# Designing a nanobody against a DUF2185 domain-containing protein from Burkholderiaceae

Target sequence: MRGWSFKDPMNTAVIANRKIIFEHAWISYVSHDSDDGAWQFHSNQPEPIAESDAVVVSLKKIVDLDSTVLYLSDLPMGWHAWRDFPDAPWQKAEMR

Starting nanobody (both chains numbered sequentially): EVQLVESGGGLVQAGGSLRLSCVASGIDLDDTGLAWYRQPPGNERDWVATILTDYIAYADSVKGRFTVSRDNAKNTLYLQMNSLEPEDTATYYCWDGENDIWGQGTLVTVSS

The predicted pose of the binder on its target:
Amino acid sequence: MRGWSFKDPMNTAVIANRKIIFEHAWISYVSHDSDDGAWQFHSNQPEPIAESDAVVVSLKKIVDLDSTVLYLSDLPMGWHAWRDFPDAPWQKAEMR
Amino acid sequence: EVQLVESGGGLVQAGGSLRLSCVASGIDLDDTGLAWYRQPPGNERDWVATILTDYIAYADSVKGRFTVSRDNAKNTLYLQMNSLEPEDTATYYCWDGENDIWGQGTLVTVSS
């Protein structure tokens, strides 16, 4: 079993698209925001998301749903990651 | 077993106030995010407020009128609702996002 590799505690509040939480959608896009250090998890490429589509859960909840997120534990603030299908390796870049 | 029980709903005049309670068992509120959702008659469930450790957030439609708080000794989450409007009429639910558990809900009716 892979241990907890995030510097963030397990109960860190993170933002996820409701489709991931309520509709079992897979995680395709992650951001580690530069201004507040927030983590966001999305099921599609980023686009404006309505308040009603955002759900706040613990970081542990996300890792429990998809342990491949642990590979992003070293993603710096201001960076994002994406992949084209559920088992693909994460591609990472600075947000610009 | 995780259980959530909401209470405090009822009929209130517009401009009035109510305080809802969500009593939790089987979880520790310090370690678990809880949220309030509401379902207006004939509509989908809408997010109202979340508290997770030190994180607190509100939907724009309730900011400044609703306050979420918790009493860890009683393992209880509260929703203080002020300046109520008829549009706040809904069944209010407590949700545990970690375990994906909902309470049974408490009905709030705001009359004009």

All structures and changes in binding come from computation, not measurement.

## Trial 1

What does L52Q + E98M do to the starting design, our first baseline?

Prediction: The modelled interaction gets weaker, with no reliable pose. In CDR2, L52 rests against target A13, V57 and S58, a mostly nonpolar patch that may suit glutamine poorly. In CDR3, E98 makes a salt bridge with target K60 and a hydrogen bond to S58; methionine's side chain can replace neither.

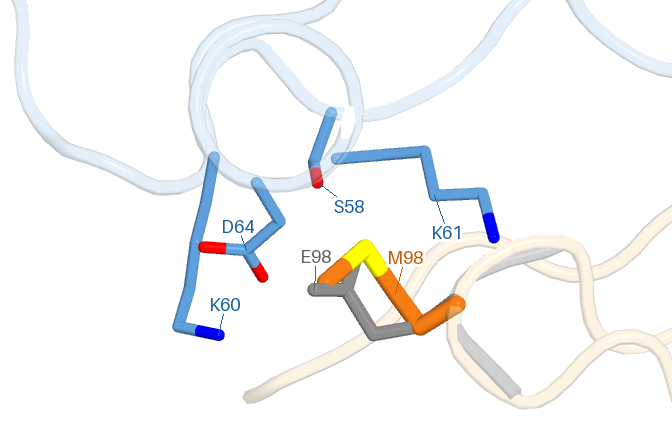
E98M laid onto the earlier pose, with the old side chain gray, the new orange, and target S58, K60, K61 and D64 blue. Each close-up shows one of several predicted models, with close polar atoms joined by dashes; the description keeps to bonds found in a majority of the models.

## Trial 2

How does Y55R + E98D fare?

Prediction: The predicted effect is strongly negative, and the pose is uncertain. Arginine puts a charge where the CDR2 tyrosine covers target A13 and V56, while aspartate keeps E98's charge but shortens its reach. Either could be responsible.

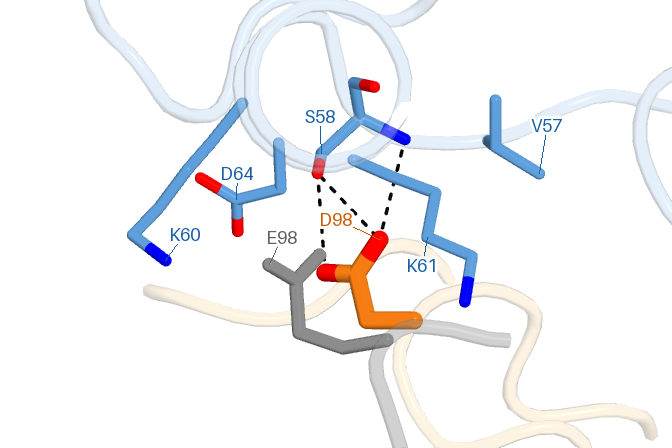
E98D near target V57, S58, K60, K61 and D64.

## Trial 3

What follows from L52F + E98S?

Prediction: A predicted loss, again without a trustworthy pose. Phenylalanine is nonpolar like leucine but may be too bulky beside target A13 and V57. Serine gives up the charge that pairs with target K60.

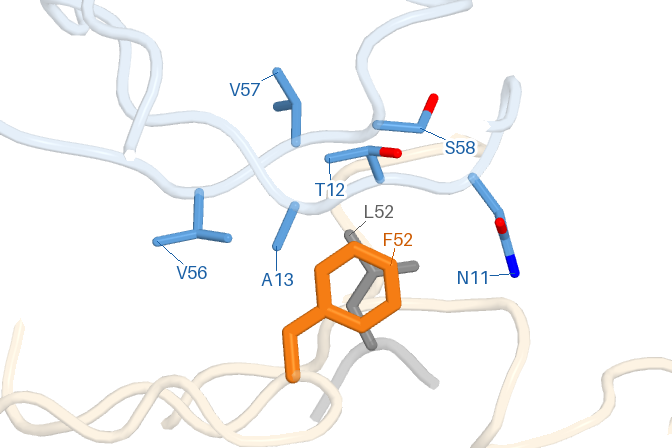
L52F beside target N11, T12, A13, V56, V57 and S58.

## Trial 4

What happens with T53V + E98G?

Prediction: The pair is predicted to be harmful, and its placement is unclear. Valine removes the hydroxyl from a CDR2 residue touching target N11. Glycine removes the entire side chain that reaches target S58 and K60, plausibly the greater cost.

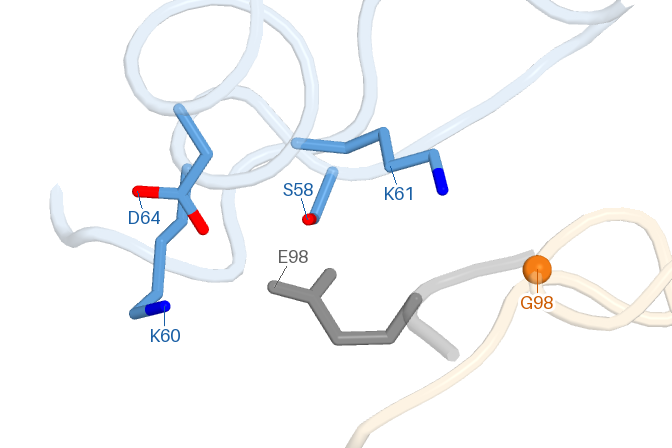
E98G near target S58, K60, K61 and D64.

## Trial 5

How does T53A + A59S, both in CDR2, compare?

Prediction: A large predicted gain makes this the baseline. A53 still touches target N11, while S59 loses alanine's faint contact with target E51. The nanobody shifts, and its CDR1 residues D30 and D31 gain hydrogen bonds to N11, although W47 leaves target E51 and W95 leaves target I21. A smaller residue 53 may let CDR1 approach, but neither swap is tested alone.

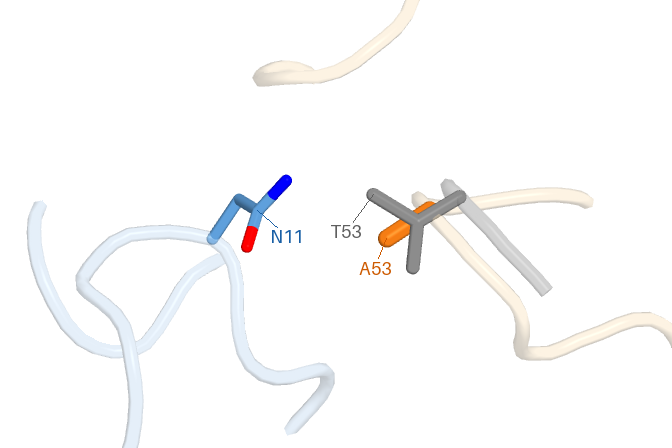
T53A beside target N11.

## Trial 6

What does D30Y + E98D change?

Prediction: The modelled interaction gets stronger, and both swaps join the baseline. Y30 only grazes target N11, losing D30's backbone hydrogen bond. D98 keeps the hydrogen bonds to target S58 but leaves V57 and K61. As the pose shifts, L52 reaches N11, and framework residues W47 and D60 engage target E51. E98D also appears in trial 2, so its partner or background probably matters.

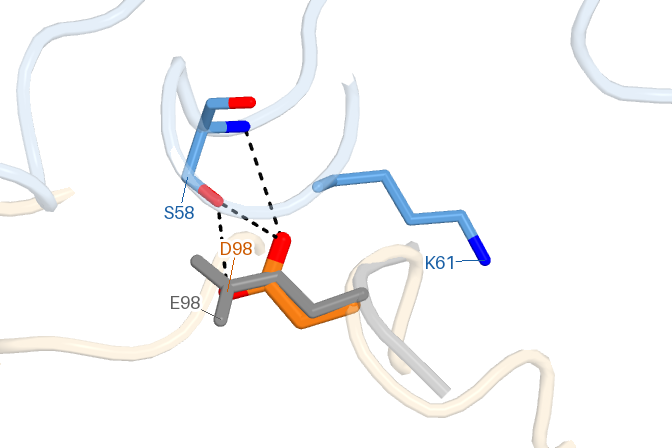
E98D near target S58 and K61, with the old binder laid onto the new pose.

## Trial 7

What comes of Y30A + W95L?

Prediction: This is predicted to be very damaging. CDR3's W95 spans target I21, F22, V55 and V57, whereas leucine reaches only F22. A30 has no lasting contact, the pose moves, and D31 loses its hydrogen bond to target N11. The hydrophobic patch probably needs a broad ring.

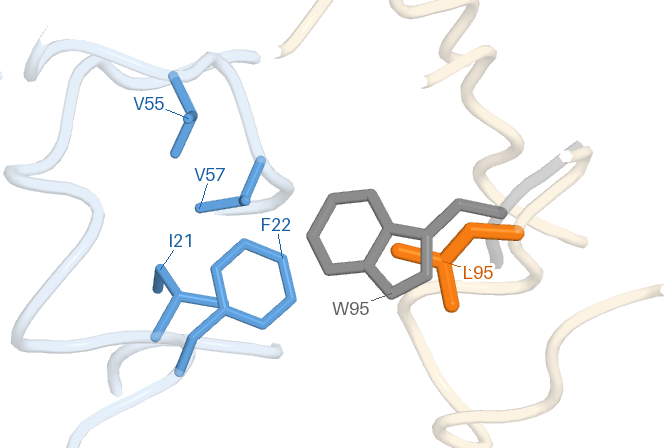
W95L against target I21, F22, V55 and V57.

## Trial 8

Where does S59D + G97P lead?

Prediction: The modelled interaction gets much weaker. Proline in CDR3 gains contact with target V57, but W95 loses target I21, and both W47 and D60 let go of target E51. D59 may repel that glutamate, and proline may restrict the loop.

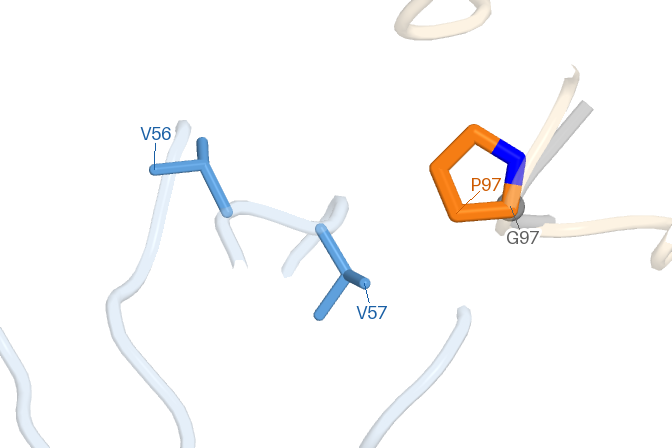
G97P beside target V56 and V57.

## Trial 9

What is the effect of L52I + S59R?

Prediction: The pair is predicted to be tolerated, with no real gain, so the baseline stays. Isoleucine keeps target N11 and A13 and trades S58 for V56 and V57, suggesting that another medium-sized aliphatic residue fits. Arginine, like serine, only brushes target E51 and forms no salt bridge.

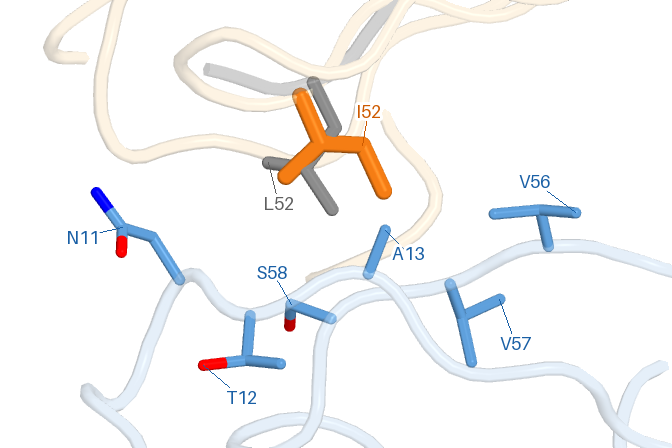
L52I among target N11, T12, A13, V56, V57 and S58.

## Trial 10

How does T32D + D100S turn out?

Prediction: It is predicted to be helpful and becomes the baseline. In CDR3, S100 hydrogen-bonds to target K61, which aspartate hardly reaches despite its opposite charge. D31 gains packing against target N11, while D98 loses its bond to the target S58 backbone. Position 32 in CDR1 makes no stable contact either way, so its contribution is unexplained.

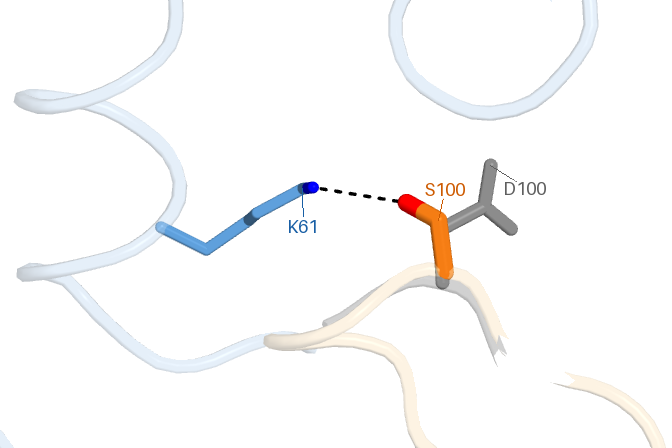
D100S beside target K61.

## Trial 11

What does Y55R + D98G do?

Prediction: The predicted effect is negative. R55 keeps target A13 but loses V56, and G98 gives up the hydrogen bond to target S58. Both designs containing Y55R fare worse, which suggests that the ring matters, though both also alter position 98.

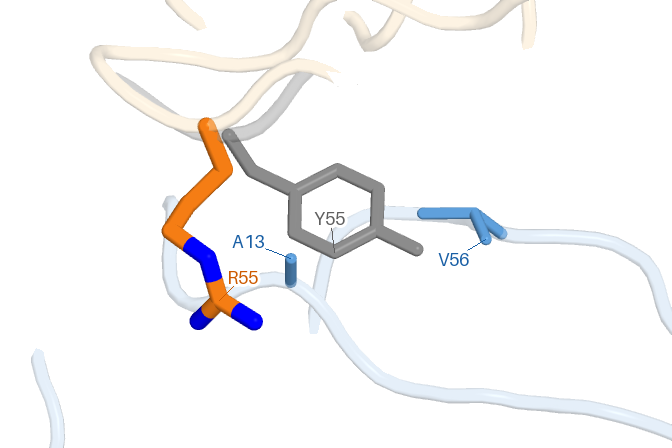
Y55R beside target A13 and V56.

## Trial 12

How does Y30L + G97A fare?

Prediction: A predicted loss. A97 keeps the backbone hydrogen bond to target K61 and adds contact with V57. However, L30 loses tyrosine's light touch on target N11, and D31 loses both its contacts there. Y30 may help position its neighbor.

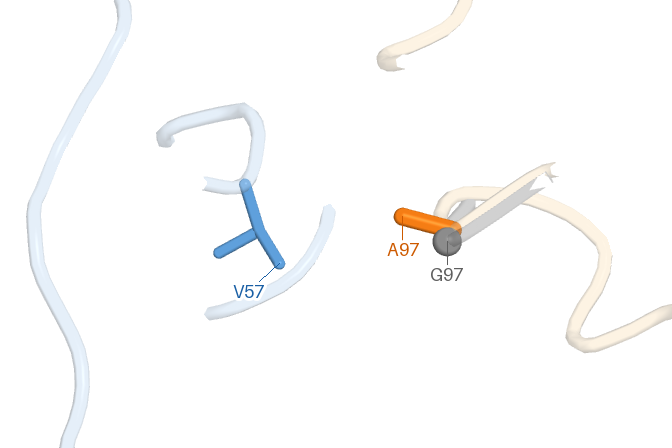
G97A beside target V57.

## Trial 13

What follows from S59E + G97D?

Prediction: These swaps are predicted to be very harmful. D97 trades the hydrogen bond to target K61 for one to the S58 backbone, and packs against V57 and K61. Framework E44 and R45 reach target R18, but W47 and D60 lose target E51. As in trial 8, an acid at 59 may repel E51, though position 97 changes both times.

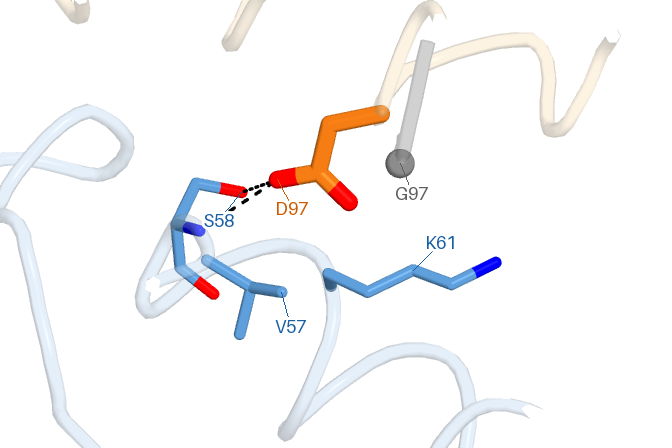
G97D near target V57, S58 and K61.

## Trial 14

What happens with L52W + G97Q?

Prediction: The modelled interaction gets far weaker, and no dependable pose emerges. Tryptophan may overfill leucine's place against target N11, A13, V57 and S58. Glutamine adds bulk where glycine's backbone bonds to target K61.

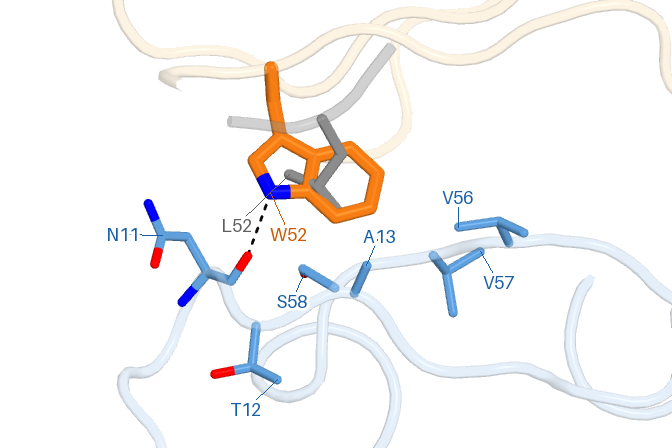
L52W among target N11, T12, A13, V56, V57 and S58.

## Trial 15

How does G97A + S100N compare?

Prediction: A large predicted loss. Both positions lose their hydrogen bonds to target K61, with A97 now skimming I21, V56 and V57, and N100 lying against F22. D98 gains bonds to target S58 and K61, but D60 loses its bond to target E51. Asparagine may fit this spot less well than the smaller serine.

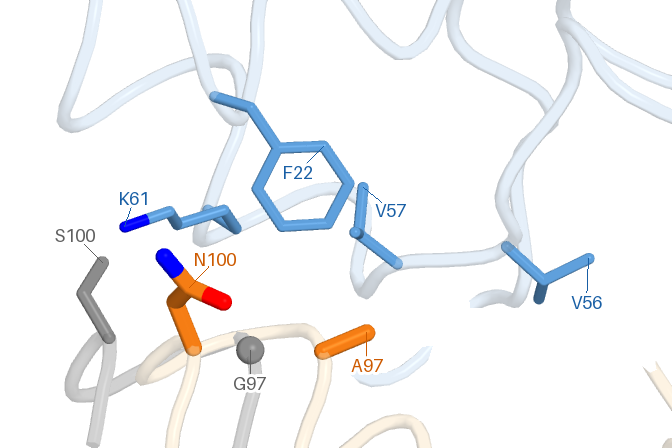
G97A + S100N near target F22, V56, V57 and K61.

## Trial 16

What does D31T + T50I change?

Prediction: The predicted effect is strongly negative. T31 loses aspartate's hydrogen bond to target N11 and scarcely touches it. In CDR2, I50 contacts target V56 just as threonine does. The lost bond is the visible explanation, though isoleucine's extra bulk could contribute.

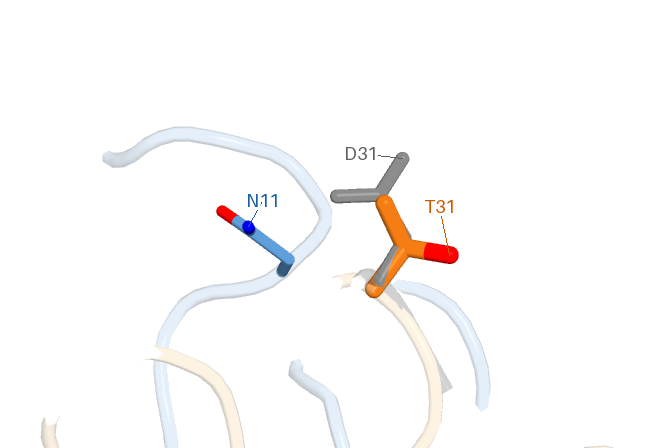
D31T beside target N11.

## Trial 17

What comes of S59A + G97A?

Prediction: The pair is predicted to be harmless but no improvement, so the baseline stays. A59 grazes target E51 as serine does, and A97 touches target V57 while keeping the backbone bond to K61. This suggests that the losses in trials 12 and 15 owe more to Y30L and S100N than to G97A.

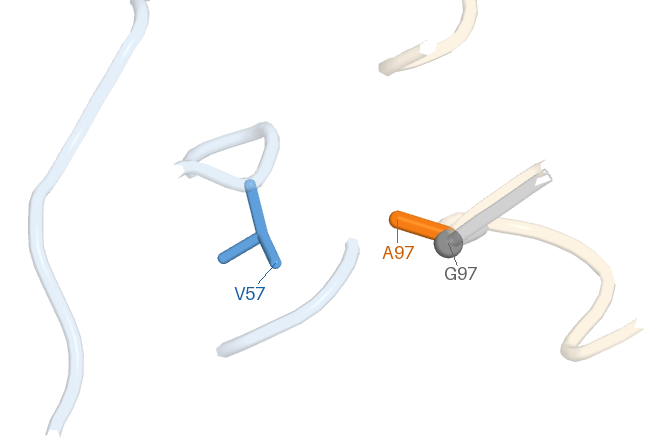
G97A next to target V57.

## What the predictions favor

The best design comes from trial 10 and carries D30Y + T32D + T53A + A59S + E98D + D100S. Its interface is confidently modelled, and it is predicted to bind much better than the start.

Final nanobody: EVQLVESGGGLVQAGGSLRLSCVASGIDLYDDGLAWYRQPPGNERDWVATILADYIAYSDSVKGRFTVSRDNAKNTLYLQMNSLEPEDTATYYCWDGDNSIWGQGTLVTVSS

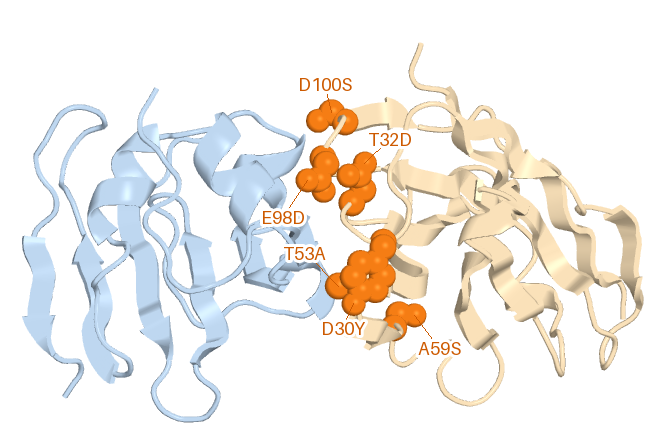
The final complex, with the target pale blue, the binder pale orange, and side chains that differ from the start as orange spheres.

Because the swaps come in pairs, these preferences are inferences. The predictions favor nonpolar cover at the center: binder W95 over target I21, F22, V55 and V57, with Y37 and W102 also on F22. Beside it, they favor leucine or isoleucine at binder position 52, and the ring of Y55 over target A13 and V56, with T50 also on V56.

Around that center, they favor short polar side chains. Binder D31 bonds to target N11, with Y30 and a small A53 nearby. D98 bonds to target S58, while S100 and the backbone of a glycine or alanine at 97 hold target K61. Framework W47 and D60 meet target E51.

On the binder, the predictions argue against shrinking W95, aromatics at 52, arginine at 55, acids at 59, anything larger than alanine at 97, and swaps that give up the hydrogen bonds to target N11, S58 or K61 without a replacement.